Target, a serine/threonine protein kinase (possibly one domain of it): MNYQKYGIDPAFVERIKMKMKNPQTKERVKQILEGATKADLQNRPKVAKLLGKISVVLGENLTAVQKNQIIDFVIAQKIDPGNTFHLIKLWGMFR
Starting binder, a four-helix minibinder: SEELAEEAGDNLQELVDEVADDIGDKKLSKKETLKIARKAIKKVSKEHGLSKKIGKLMLEMSKDVQAAKRSLSTMDRIMDKYIAKVAKVLALQ

Folding the sequences together gives this model.
Amino acid sequence: MNYQKYGIDPAFVERIKMKMKNPQTKERVKQILEGATKADLQNRPKVAKLLGKISVVLGENLTAVQKNQIIDFVIAQKIDPGNTFHLIKLWGMFR
Amino acid sequence: SEELAEEAGDNLQELVDEVADDIGDKKLSKKETLKIARKAIKKVSKEHGLSKKIGKLMLEMSKDVQAAKRSLSTMDRIMDKYIAKVAKVLALQ
Repeated sequence: MNYQKYGIDPAFVERIKMKMKNPQTKERVKQILEGATKADLQNRPKVAKLLGKISVVLGENLTAVQKNQIIDFVIAQKIDPGNTFHLIKLWGMFR
Repeated sequence: SEELAEEAGDNLQELVDEVADDIGDKKLSKKETLKIARKAIKKVSKEHGLSKKIGKLMLEMSKDVQAAKRSLSTMDRIMDKYIAKVAKVLALQ
């Protein structure tokens, strides 16, 4: 996964994966993402709002730099939840 | 067993990532999508030494996700089902 090109720390990603092993945490994150559209995931204010909600669930205090790095990464993926393979890829990021 | 489940998930993820990347935001017919998916699966399977059975299971998984109307609430059940199937393939190798 090419998130490192966006300056996202692999240690941060591993910490998130560990937190997502908690079934209640994973379910809350999935609920936040439920119904997100392609347009939502290409819209920086919308992605920022989703990221803010997810960071609260995960107990992570993101710096402005980290937020921008993550938003840039998400937009660059051009995720279309209406595409089955894209949806599975998105889910797999959080397994 | 838990190690095999983690490896199985990684294998499925590598395959799905390549298929999704190759599809990108292209507007494709079902036939064109499957052609890209099969090519991506062949490439990744060769690169990572994956059984053809794992690629076939990934495509079956995608059909189950499609049939479930791509709901995130059902994704864990579907993914767990196919992770278990892939782990069984890995255990028999």

The site on the target is mostly helical. Its greasy surface comes from L33, F85, L87, I88 and W91. Around that lie basic residues (K21, K26, K30, K38, K89 and R95) and acidic ones (E14, E27 and E34). The binder covers it with helices 1, 3 and 4 and the loops beside them, plus a touch from helix 2.

Every structure and every outcome here is computed, not measured, so whether any of these designs binds in reality is unknown. Each variant is compared with the best design so far. A change is carried forward only when the variant is predicted to be better; otherwise the next variant returns to the same design.

Before reading each outcome, try to guess it from the chemistry.

Variant 1: L59M

L59 sits on the binder's helix 3, where it packs against the target's F85. The change swaps one greasy side chain for another that is longer and more flexible.

L59M may render the binder about equally potent at binding the target, relative to the best design so far, which therefore stays as it is. M59 still packs against F85. The likely reason is that both side chains are nonpolar and similar in size.

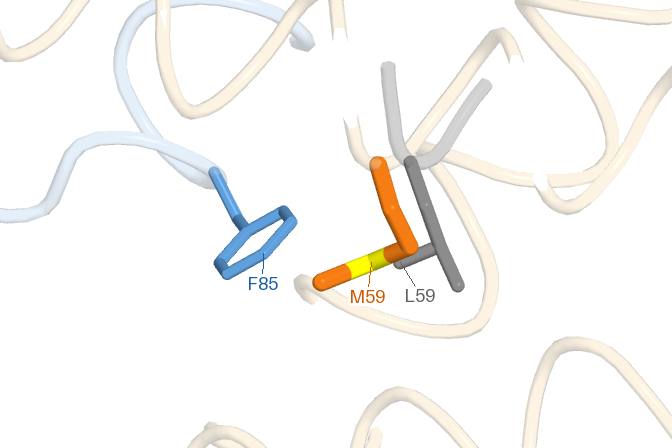
Close-up of L59M, with the old side chain in gray, the new one in orange and the target's F85 in blue. Each close-up shows one of several predicted models, with close polar atoms joined by dashes; some don't hold up in repeat predictions, and the text doesn't count them.

Variant 2: M75W

M75 is on the binder's helix 4, packed against the target's L87, I88 and W91. The change puts a large, rigid aromatic ring in place of a slim, flexible chain.

Introduced into this binder, M75W is predicted to be a setback for binding, so it is not kept. W75 packs on T84, L87 and I88 but no longer on W91, and the binder's M58 and M61 lose their contacts with F85 and I88. Tryptophan's bulk is probably too much for this spot.

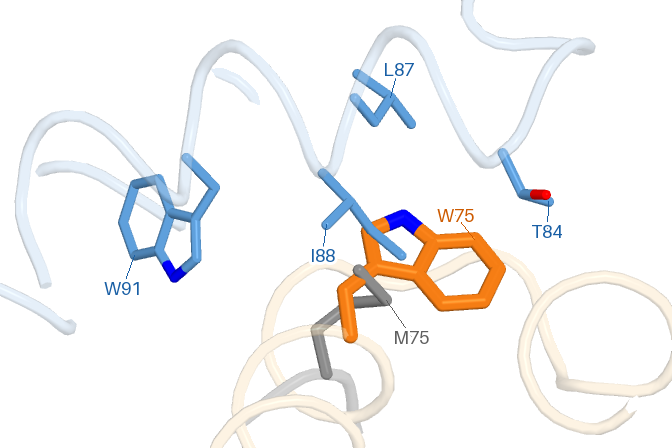
Close-up of M75W with the target's T84, L87, I88 and W91.

Variant 3: S71G

S71 lies in the loop before the binder's helix 4 and only grazes the target's E34. The change removes its small polar side chain.

Per the model, binding after S71G moves neither up nor down to any clear degree, and the best design so far stands. G71 makes only slight contact with E34 and L87, while the neighboring L72 now also reaches W91. A side chain that did so little at the interface is probably little missed.

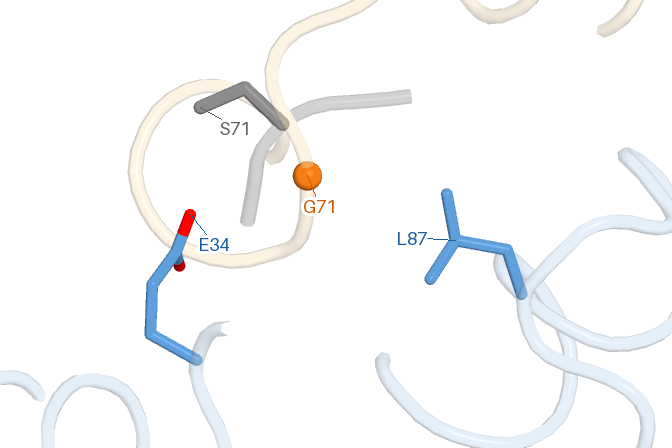
Close-up of S71G with the target's E34 and L87.

Variant 4: D10E

D10, on the binder's helix 1, forms a salt bridge with the target's R95. The change keeps the negative charge but lengthens the side chain.

Per the model, D10E probably leaves recognition of the target about as it was, and it is not carried forward. The salt bridge is gone, and E10 has only marginal contact with R95. That the prediction barely responds suggests this one ion pair adds little to it.

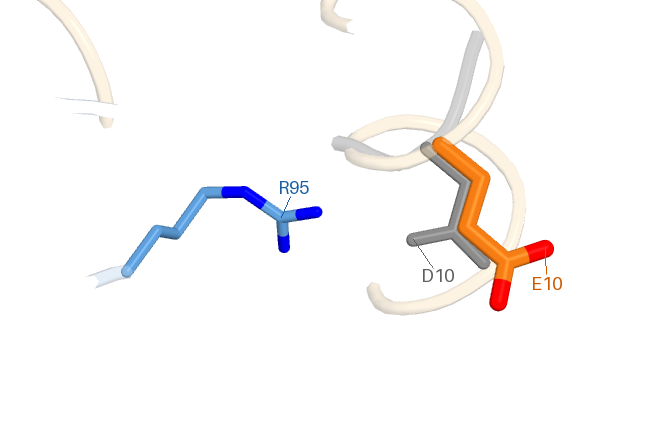
Close-up of D10E with the target's R95.

Variant 5: Q13S

Q13 is one helical turn further along helix 1 and packs against the target's G92. The change gives a shorter side chain that is still polar.

With Q13S, the overall complex seems about as tightly bound in the model, so the best design so far is unchanged. S13 has just a light touch on G92 and R95. The contact lost was probably a minor one.

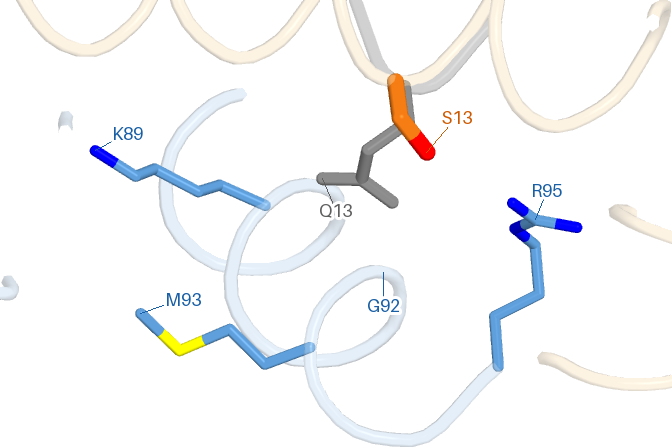
Close-up of Q13S with the target's K89, G92, M93 and R95.

Variant 6: V16L

V16 is on the face of helix 1 that meets the target, packed against I88 and K89. The change adds length while keeping the side chain greasy.

If V16L were made, binding of this binder to the target would probably be improved, and the change is carried forward. L16 holds the same two target residues. Nearby, the binder's Q13 gains a side-chain hydrogen bond to the backbone of K89, and V65 now packs on F85, though M58 and M61 each lose a contact. The larger nonpolar surface probably suits I88.

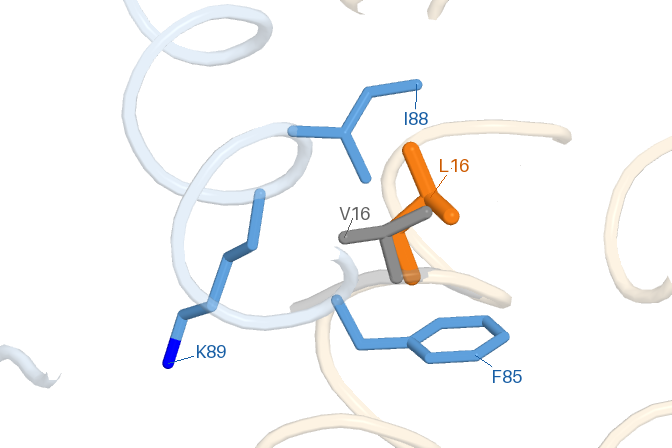
Close-up of V16L with the target's F85, I88 and K89.

Variant 7: M75Y

In the design that now carries L16, the binder's M75 packs against the target's T84, L87 and I88. The change brings in an aromatic ring with a polar hydroxyl.

M75Y may render the binder far less potent at binding the target than the best design so far, and it is dropped. Y75 packs on I88 and W91 but leaves T84 and L87, and the binder's L16 loses K89. A rigid, partly polar ring is probably a poor stand-in for methionine here.

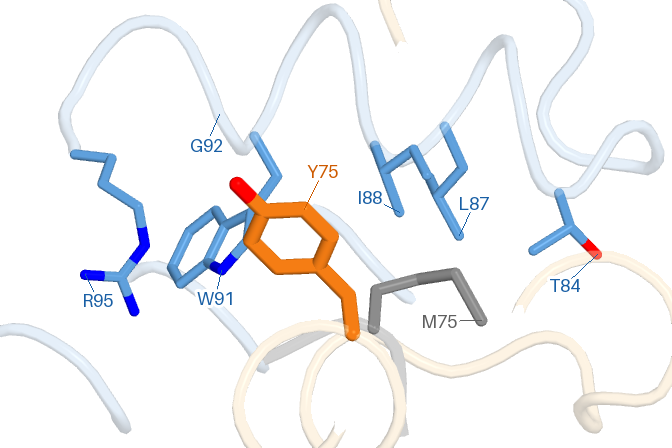
Close-up of M75Y with the target's T84, L87, I88, W91, G92 and R95.

Variant 8: G24N

G24 is in the loop that ends the binder's helix 1, and its backbone hydrogen-bonds to the target's H86. The change adds a polar side chain where there was none.

Introduced into this binder, G24N is predicted to be a setback for binding, and the best design so far remains. N24 still hydrogen-bonds to H86, now through its side chain, but the binder's D17 loses K89 and A20 loses its packing on H86. The added bulk may disturb how the end of this helix sits.

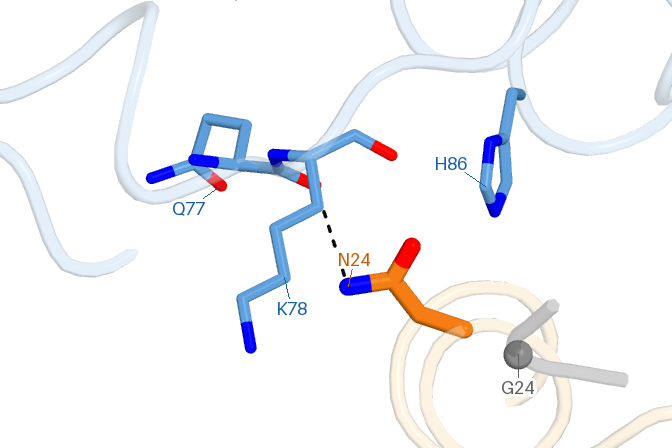
Close-up of G24N with the target's Q77, K78 and H86.

Variant 9: R70Q

R70 is in the loop between the binder's helices 3 and 4, packed against the target's G82 and T84. The change removes a positive charge and shortens the side chain, which stays polar.

Per the model, binding after R70Q moves sharply downward, so arginine stays. Yet Q70 gains hydrogen bonds to the backbone of G82 and to T84, and packs on L87. Contacts shift along helix 1 as well, some gained and some lost. Taken together, they don't explain so large a drop.

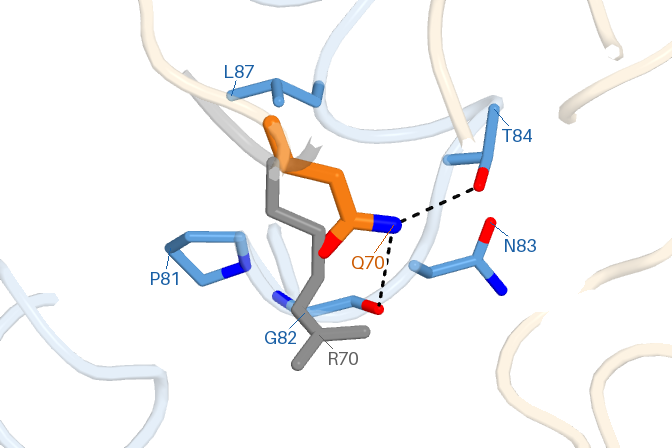
Close-up of R70Q with the target's P81, G82, N83, T84 and L87.

Variant 10: S71N

S71, in the loop before helix 4, now has slight contact with the target's E34 and L87. The change offers a larger polar side chain.

Per the model, S71N probably leaves recognition of the target about as it was, and the best design so far stays. N71 has the same faint contacts as the serine. This position is probably too far out at the edge for a modest, uncharged change to matter.

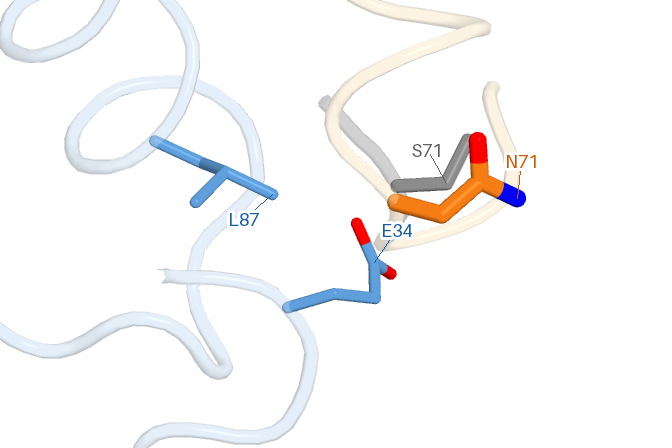
Close-up of S71N with the target's E34 and L87.

Variant 11: V19P

V19 is in the middle of the binder's helix 1 and packs against the target's F85. The change puts in proline, whose ring closes back onto the backbone.

With V19P, the overall complex seems much more loosely bound in the model, and the change is rejected. The prediction doesn't settle on a trustworthy placement of the binder, so no new contacts can be read. Proline fits badly inside a helix, which probably disturbs the segment that carries much of this interface.

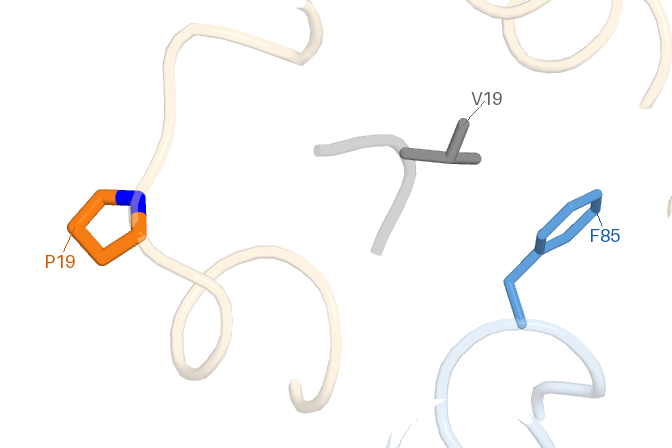
Close-up of V19P, laid onto the earlier design's pose, with the target's F85.

Variant 12: L16Y

L16, gained earlier on helix 1, packs against the target's I88 and K89. The change replaces it with a bulky aromatic side chain ending in a hydroxyl.

If L16Y were made, binding of this binder to the target would probably be badly compromised, so L16 stays. Y16 packs on F85 and I88 but gives up K89, and the binder's A20 loses H86. The ring is probably too large here, even though it finds a greasy neighbor.

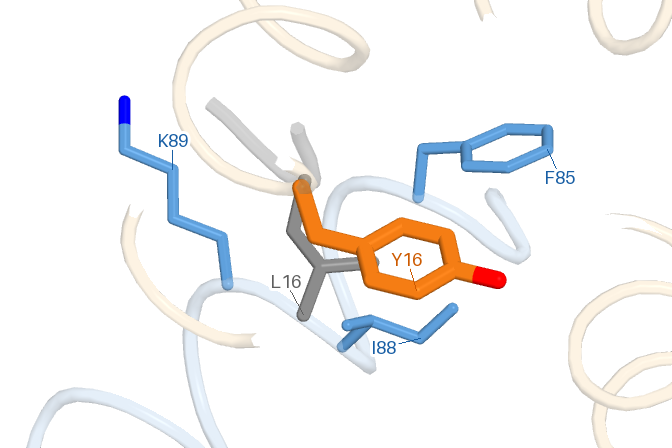
Close-up of L16Y with the target's F85, I88 and K89.

Variant 13: S73D

S73 is near the start of the binder's helix 4, just within reach of the target's K30. The change introduces a negative charge.

S73D may render the binder more potent at binding the target than the best design so far, and it is carried forward alongside L16. D73 forms a salt bridge with K30, although it also sits near E27, which has the same charge. The attraction to K30 probably outweighs that repulsion.

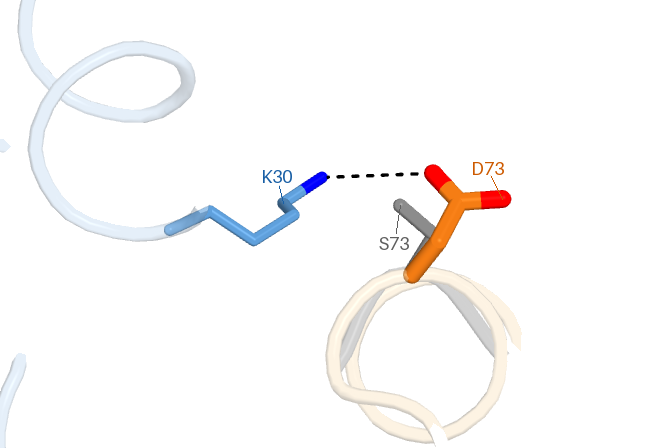
Close-up of S73D with the target's K30.

Variant 14: A20I

A20 is on helix 1, packed against the target's H86 and K89. The change makes this small side chain a good deal larger and greasier.

Introduced into this binder, A20I is predicted to be a severe setback for binding, and alanine is kept. I20 adds packing on F85 while holding H86 and K89, but the binder's D10 loses its salt bridge with R95 and Q13 loses G92. The extra bulk may push helix 1 out of its best position.

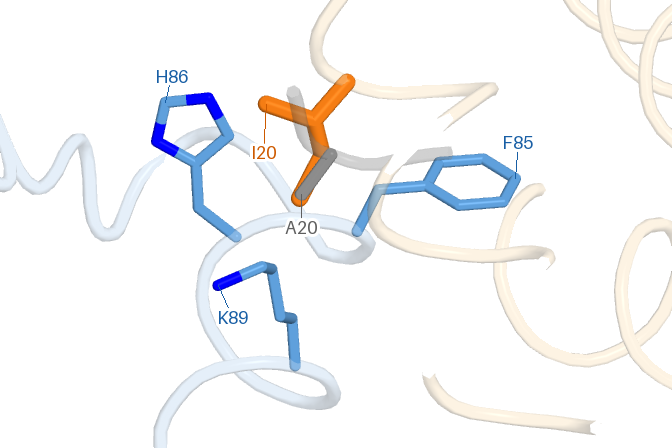
Close-up of A20I with the target's F85, H86 and K89.

Variant 15: M75Y again, beside D73

The same change as before is now tried in the design carrying both L16 and D73. The binder's M75 again packs against the target's T84, L87 and I88.

Per the model, binding after M75Y moves sharply downward, and methionine stays. Y75 keeps only I88, and the binder's L72 loses L33. As before, the ring probably can't follow this surface as a flexible methionine does.

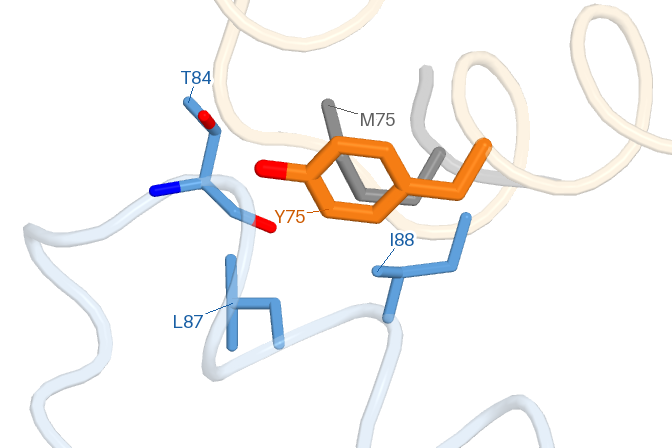
Close-up of M75Y in the design carrying D73, with the target's T84, L87 and I88.

Variant 16: L16R

In this design the binder's L16 packs against the target's I88 alone. The change swaps a greasy side chain for a long, positively charged one.

Per the model, L16R probably impairs recognition of the target severely, and it is not kept. The binder's placement is too uncertain for contacts to be read. A positive charge is probably unwelcome beside greasy I88 and the like-charged K89.

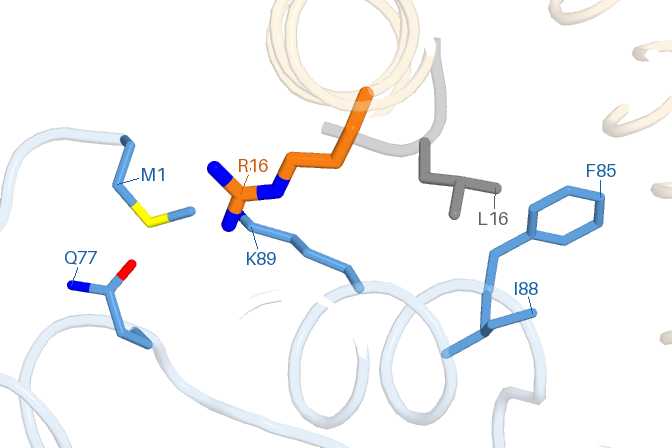
Close-up of L16R, laid onto the earlier design's pose, with the target's M1, Q77, F85, I88 and K89.

Variant 17: L16I

The starting point is again L16 on helix 1, packed against the target's I88. The change keeps the size and greasiness but moves the branch closer to the backbone.

With L16I, the overall complex seems more tightly bound in the model, and the change is carried forward. I16 packs on both I88 and K89, and the binder's A20 now reaches F85, though Q13 loses its hydrogen bond to the backbone of K89. The new shape probably fits this patch better.

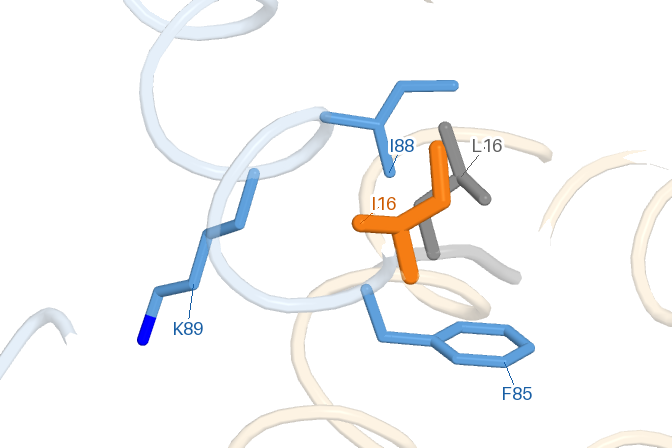
Close-up of L16I with the target's F85, I88 and K89.

The best design overall

The best design carries I16 and D73, and it is predicted to bind far better than the starting binder: SEELAEEAGDNLQELIDEVADDIGDKKLSKKETLKIARKAIKKVSKEHGLSKKIGKLMLEMSKDVQAAKRSLDTMDRIMDKYIAKVAKVLALQ

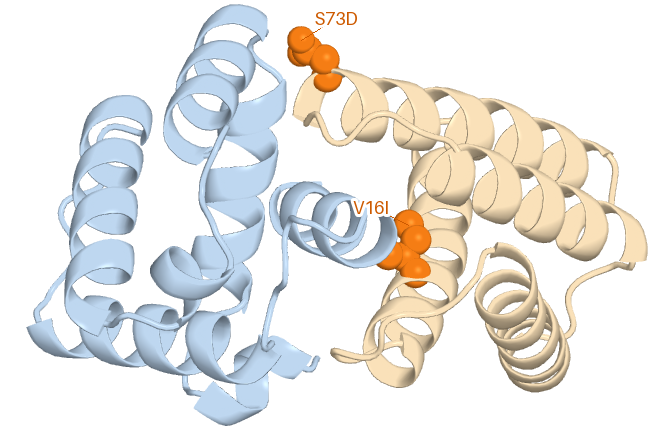
The whole complex of the best design, with the target in pale blue, the binder in pale orange, and the changed side chains I16 and D73 as orange spheres.

What this target wants from a binder

The predictions favor a greasy core over the target's F85, L87 and I88, framed by well-placed charges.

On helix 1, position 16 calls for a medium-sized, branched, nonpolar side chain: isoleucine is predicted to beat leucine, and leucine to beat valine, while tyrosine and arginine both do badly. Position 20 seems to want something small, though only isoleucine was tried there. Position 19 should stay free of proline. Glycine is favored over asparagine at 24.

On helix 4, methionine at 75 is favored over both aromatic replacements. An acid at 73 pairs with the target's K30, close to where the binder's D76 also meets it. In the loop before this helix, arginine at 70 is worth keeping, though the contacts don't show why.

Positions 10, 13, 59 and 71 tolerate the mild changes tried, so they look like poor places to seek large gains. What to avoid is bulk where helix 1 lies close to the target, rigid rings at 75, and positive charge near K89. New contacts alone are a weak guide: several variants gain some and are still predicted to bind worse.